The starting design is a nanobody of 115 residues, modelled against the strands and adjoining loops of a YbjN domain-containing protein from Prevotella.

The target sequence: MTNVDLMKEFLSSQGFKYEQDEDNDIFFKYQMRNFIFMGSDNDETFLRLVMPGVFDVTEDNRAGVLEATNAVSVSMKVVKATIVNDNVWLSAELLIDSTPVFDDIIPRVLDILLAAQQEFYKQIN

The starting nanobody: QVQLQESGGGLVQPGGSLRLSCAASGSRISSPFMGWYRQPPGKQREWVATILSPEIISYADSVKGRFAISRDNAKNTVYLQMNDLKPEDTAVYYCNAFNRDGASWGQGTQVTVSS

All structures and binding changes here are computed predictions, not laboratory observations. Numbering runs sequentially along each chain, without an antibody scheme.

In CDR1, P32 and F33 lie against the target's F27, while R28 pairs with its D23. CDR2 covers target K17, E19, F27 and K29. In CDR3, R100 reaches the target's acidic D23 and D25, and F98 rests on its P52. Framework R45 adds a salt bridge to target D56.

The first candidate is D101E/G102T, in CDR3. The backbone of D101 hydrogen-bonds to target N85, and G102 grazes target V84, N85 and W89. It ranks far worse than the start, and no reliable binding arrangement emerges. The loop may need glycine's small size or flexibility, though either edit could be responsible.

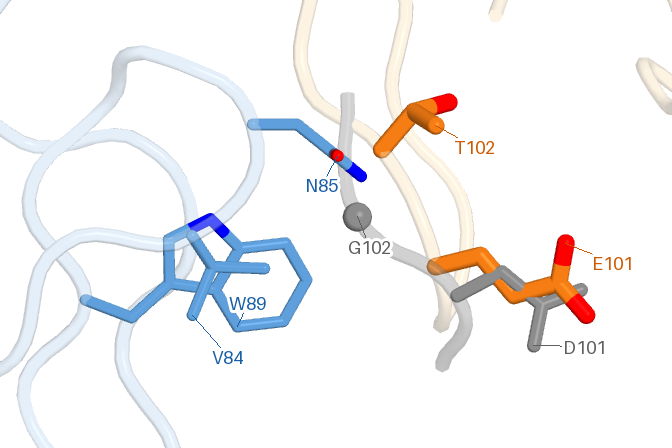
D101E/G102T near target V84, N85 and W89, with old side chains gray, new ones orange and target residues blue. In every panel, a dashed line is a polar contact in that particular model; the description keeps to bonds found in a majority of the models.

R28S/L52P/N99H/R100Q spans all three CDRs. R28 pairs with target D23, L52 lies against target E19 and F27, N99 skims target F27, I36 and W89, and R100 bridges to target D23 and D25. The predicted loss is large, and the nanobody cannot be placed with confidence. Removing positive charges beside an acidic patch is one plausible cause, and proline may also distort CDR2.

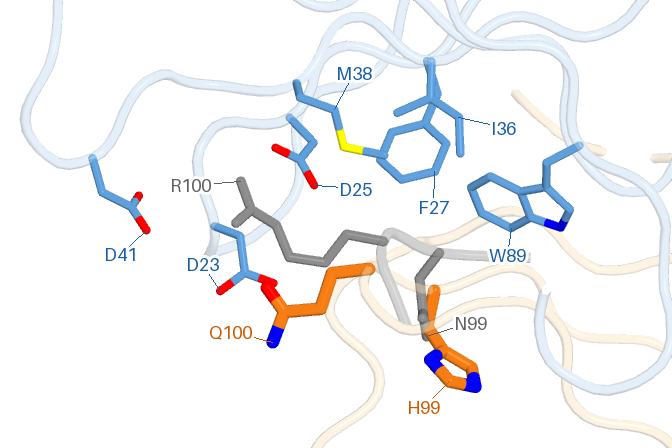
R100Q and N99H laid onto the earlier pose, near target D23, D25, F27 and W89.

In P32D/L52F/F98I/A103D, the original P32 touches target E19, D21 and F27, and L52 shares E19 and F27. F98 covers target P52 and G53, while A103 brushes target N85, N87 and W89. By the score this candidate is far inferior, with no dependable pose. An aspartate among the target's acids could be repelled, but its effect is not isolated.

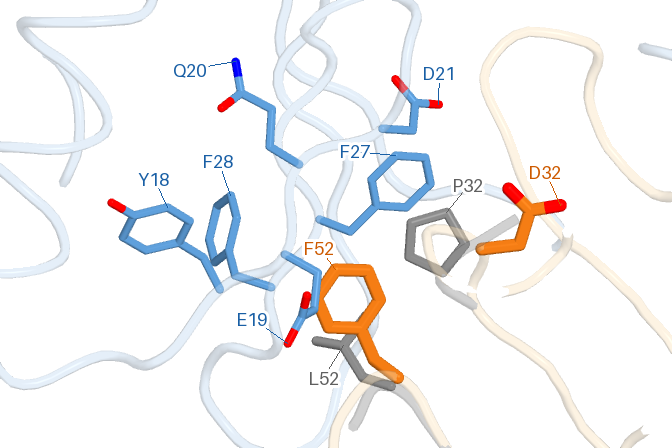
L52F and P32D laid onto the earlier pose, near target E19, D21 and F27.

S53G/E55R alters CDR2, where S53 touches target E19 and E55 forms a salt bridge with target K17. It ranks much worse, and its position on the target is uncertain. Arginine would face a like charge in K17, and glycine may loosen the loop.

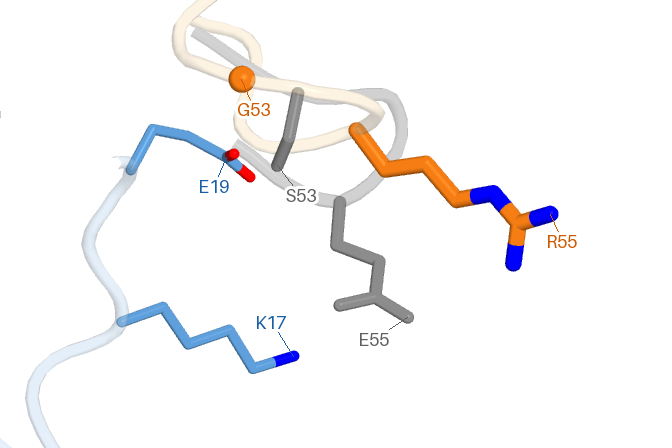
S53G/E55R laid onto the earlier pose, beside target K17 and E19.

I56V/D101Y trims a CDR2 side chain lying against target K17 and K29 and replaces the aspartate whose backbone bonds to target N85. The pair is predicted to stabilize the complex and becomes the running best. Both positions keep their partners. Elsewhere, R28 gains contact with target E22 and R100 loses its salt bridge to target D23. These contacts do not readily explain the gain.

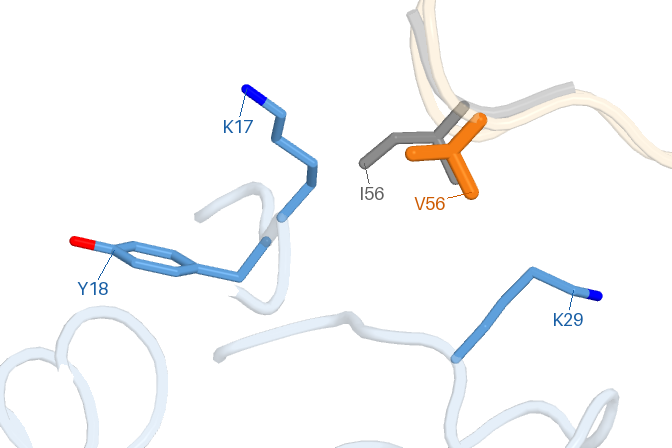
I56V beside target K17, Y18 and K29.

Next comes P32T/V56G, changing the proline against target E19, D21 and F27 and the valine against target K17 and K29. It ranks worse than the running best. T32 retains only F27, and G56 hardly reaches K29. Binder S31 and F98 pick up contacts, but F33 loses target F28 and E55 its salt bridge to K17. Thinner packing over the strands probably outweighs the additions.

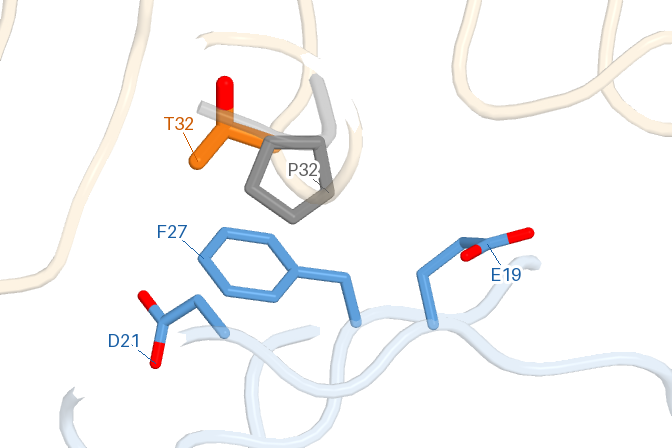
P32T beside target E19, D21 and F27.

R100K exchanges one positive side chain for another. In the running best, the arginine touches target D23 and M38 and forms salt bridges with D25 and D41. The result is a large predicted loss, without a trustworthy pose. In this version of CDR3, charge alone seems insufficient, perhaps because lysine lacks arginine's reach and broad hydrogen-bonding group.

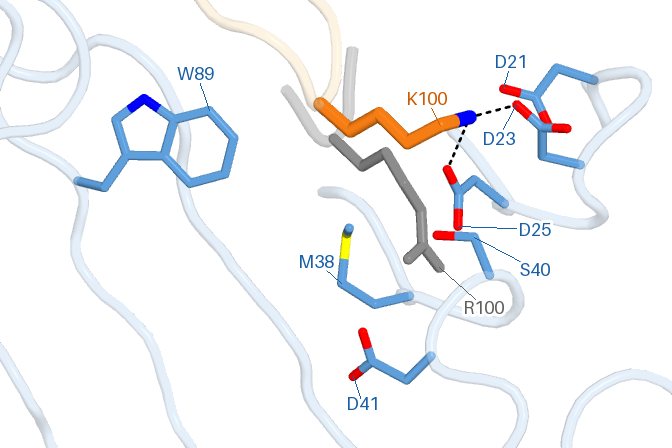
R100K among target D21, D23, D25, M38 and D41.

R28M/P32H/L52V/R100S replaces the arginines facing target E22, D23, D25 and D41, along with two residues resting on target F27. It is predicted to destabilize the complex greatly, and no clear pose is found. Lost charge pairing and disturbed packing could both contribute.

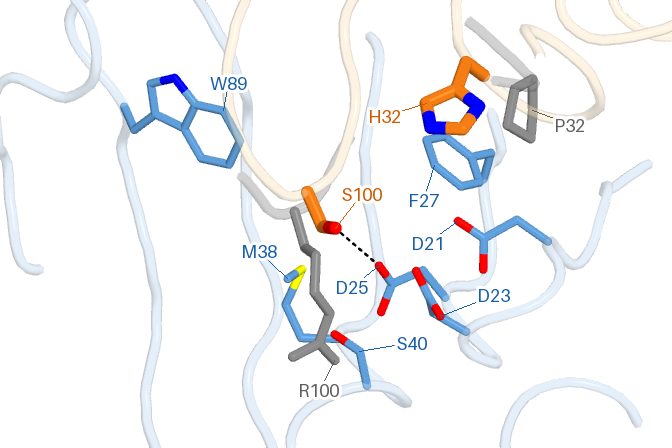
R100S and P32H near target D21, D23, D25 and F27.

S58D changes a CDR2 serine that hydrogen-bonds to target K29. Superior by the score, it becomes the running best. D58 lies against K29 and forms a salt bridge with it. This edit stands alone, so the gain belongs to it, most likely because a neutral hydrogen bond becomes a pairing of opposite charges.

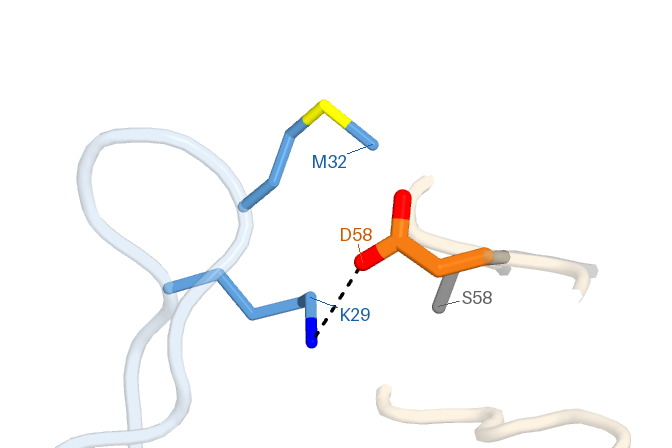
S58D beside target K29 and M32.

R28S/D58E lengthens that acid beside target K29 and removes the arginine contacting target E22 and D23. The candidate ranks worse. E58 keeps the salt bridge and also touches target M32, whereas S28 makes no lasting contact. Losing the arginine therefore looks the likelier cause.

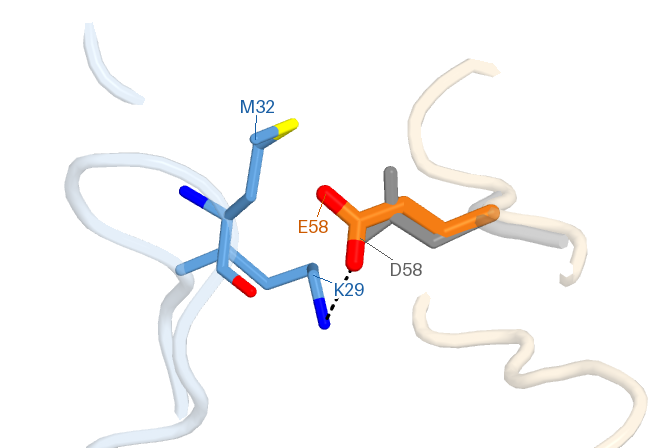
D58E beside target K29 and M32.

R100Y puts an aromatic ring where arginine pairs with target D25, touches D23 and M38, and hydrogen-bonds to the backbone of G39. It is far inferior by the score, with no convincing placement. A neutral ring presumably cannot satisfy this acidic patch.

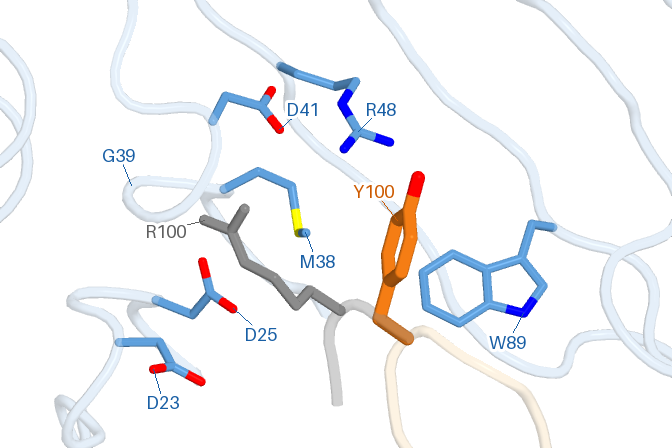
R100Y among target D23, D25, M38, G39 and D41.

F98M/A103V edits both flanks of CDR3, where F98 rests on target P52 and G53, and A103 only brushes target N85 and N87. A predicted gain makes this the running best. M98 keeps P52, V103 settles against N87, and framework W47 now meets target M32. The larger valine may fill space that alanine leaves open, though neither edit is tested alone.

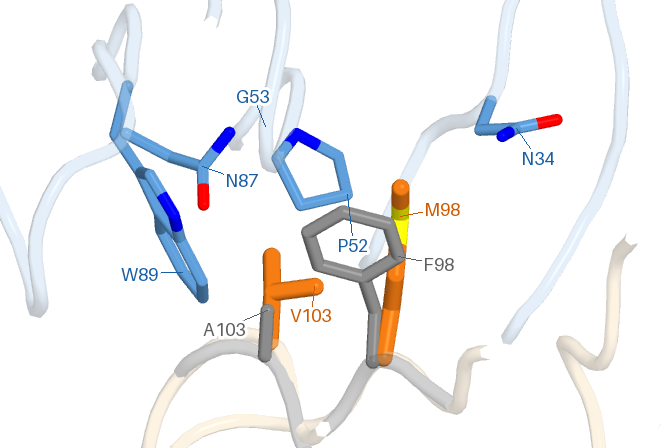
F98M/A103V near target P52, G53, N87 and W89.

F33I/D58L changes the ring lying across target F27, F28, K29, N34, F35 and I36, plus the aspartate paired with target K29. It ranks far worse. I33 reaches only F27 and N34, while L58 still touches target K29 and M32 but cannot form a salt bridge. Aliphatic side chains appear to be poor substitutes for this combination of a broad ring and a charge.

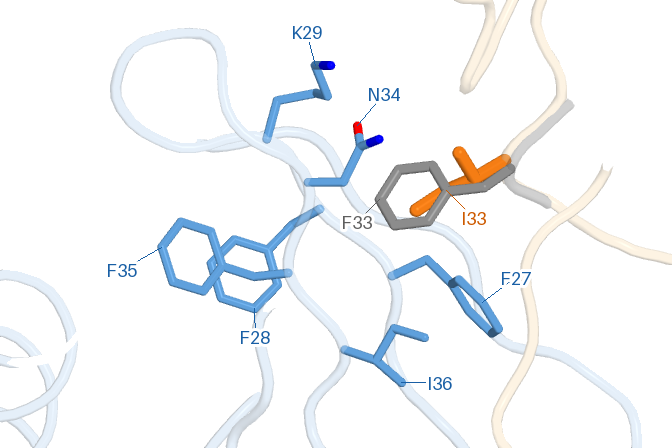
F33I against target F27, F28, K29, N34, F35 and I36.

T50V/L52A/D58G/Y101I mostly concerns CDR2. T50 grazes target K29 and N34, L52 covers target E19, F27 and F28, D58 pairs with target K29, and Y101 bonds through its backbone to target N85. Together the edits are predicted to destabilize the complex substantially. V50 meets N34 and I101 keeps the backbone bond, but A52 and G58 scarcely reach the target, and binder P32, F33 and W47 lose contacts. Shrinking positions 52 and 58 probably removes too much packing and charge pairing.

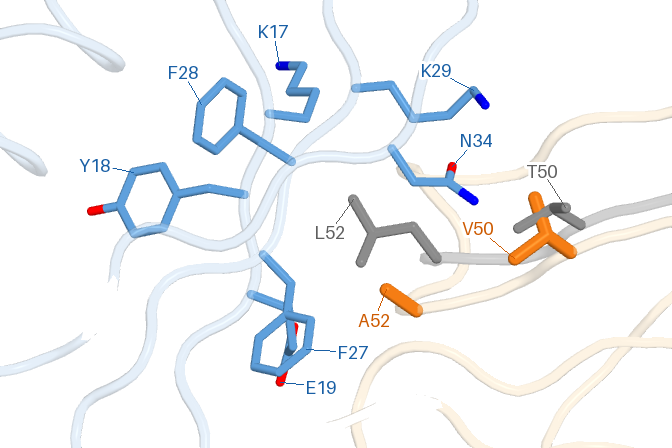
L52A and T50V near target E19, F27, F28, K29 and N34.

S31A/M98T/N99S/R100K combines a CDR1 position that has no stable contact with a stretch of CDR3. M98 rests on target P52, N99 skims target F27, I36 and W89, and R100 bridges to target D25 and D41 while sitting near the target's positive R48. This candidate ranks better and becomes the running best.

K100 forms salt bridges with target D21, D23 and D25. T98 keeps P52, while A31 and S99 offer little direct contact. Binder T50, S53 and E55 gain packing, although R28 loses its salt bridge and P32 loses target E19 and D21. Since R100K alone is a large predicted loss in an earlier design, the surrounding changes may let lysine settle among the acids and away from R48. No single edit can take the credit.

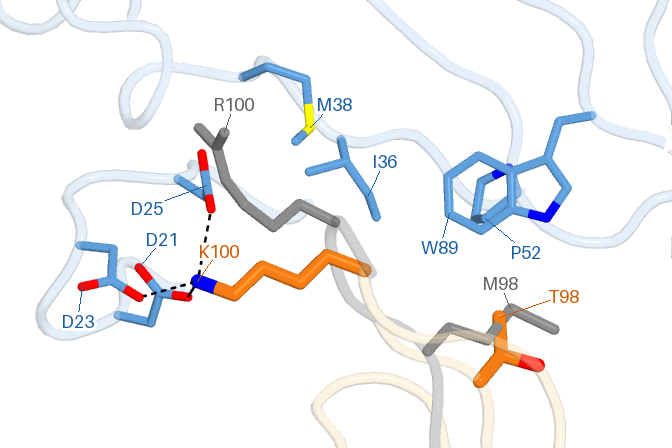
R100K and M98T near target D21, D23, D25 and P52.

F33P/T50L replaces the ring on target F27, F28, N34 and I36 and the threonine now against target K29. A large predicted loss follows, and the pose becomes uncertain. Proline cannot supply the ring's surface, and leucine may crowd its neighbors.

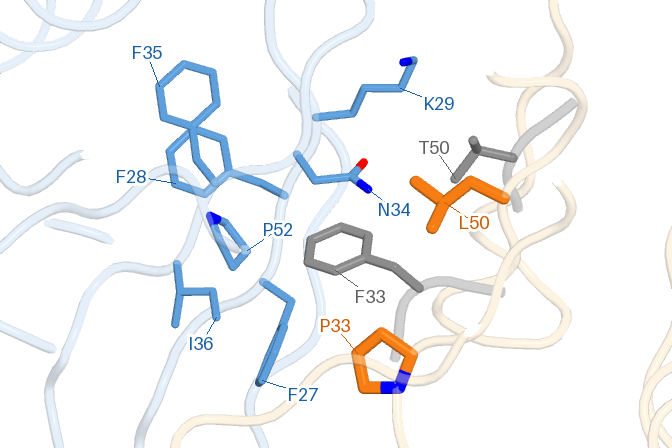
F33P/T50L near target F27, F28, K29, N34 and I36.

F33N/S53K/V56E/K100Y changes that same ring, the serine beside target E19, the valine against target K17 and K29, and the lysine among target D21, D23 and D25. It ranks far worse, with no reliable placement. K53 and E56 look complementary to nearby target charges, but any benefit is probably outweighed by losing the ring at 33 and the charge at 100.

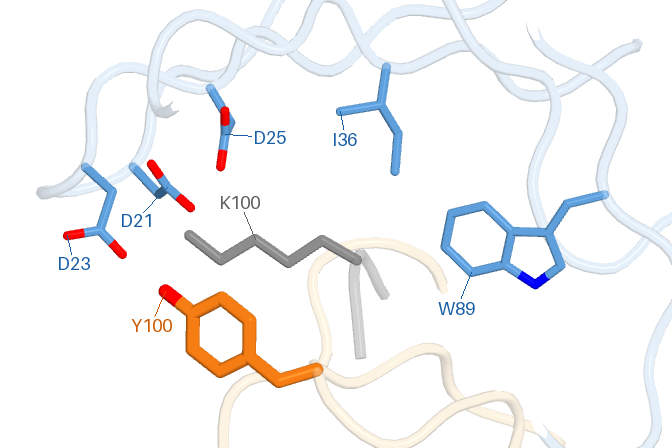
K100Y laid onto the earlier pose, near target D21, D23 and D25.

The overall best carries S31A/I56V/S58D/F98T/N99S/R100K/D101Y/A103V relative to the start. It ranks far better than the starting design, and its interface is predicted with confidence.

Its sequence: QVQLQESGGGLVQPGGSLRLSCAASGSRISAPFMGWYRQPPGKQREWVATILSPEVIDYADSVKGRFAISRDNAKNTVYLQMNDLKPEDTAVYYCNATSKYGVSWGQGTQVTVSS

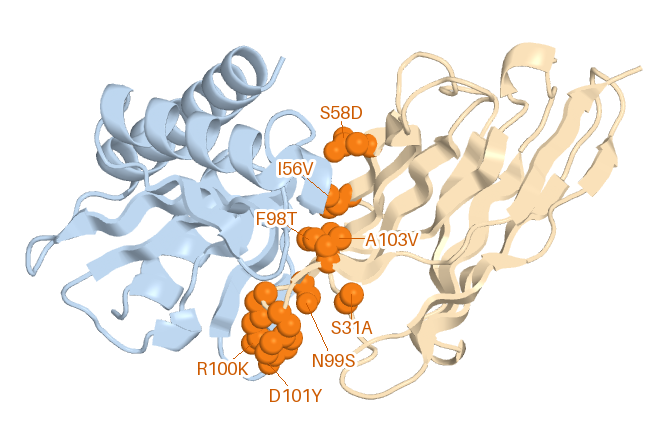
The whole final complex, with the target pale blue, the binder pale orange and side chains that differ from the start as orange spheres.

Against this target, the predictions favor a hydrophobic center bordered by matched charges. The center is the binder's aromatic F33, supported by P32 and L52 around target F27, with V56 against target K17 and K29. An aspartate at binder position 58, facing K29, is the one gain traced to a single edit. Position 100 needs a positive side chain for the acidic patch around target D25, with arginine or lysine preferred according to the surrounding loop. Binder R28 and E55 seem worth keeping, and R45 retains its salt bridge to target D56. Positions 98, 99, 101 and 103 accept some changes, including a valine at 103 that reaches target N87.

The predictions disfavor neutralizing position 100. They also disfavor candidates that remove the ring at 33, strip CDR2 side chains down to glycine or alanine, or set like charges face to face, although that evidence comes from combined edits.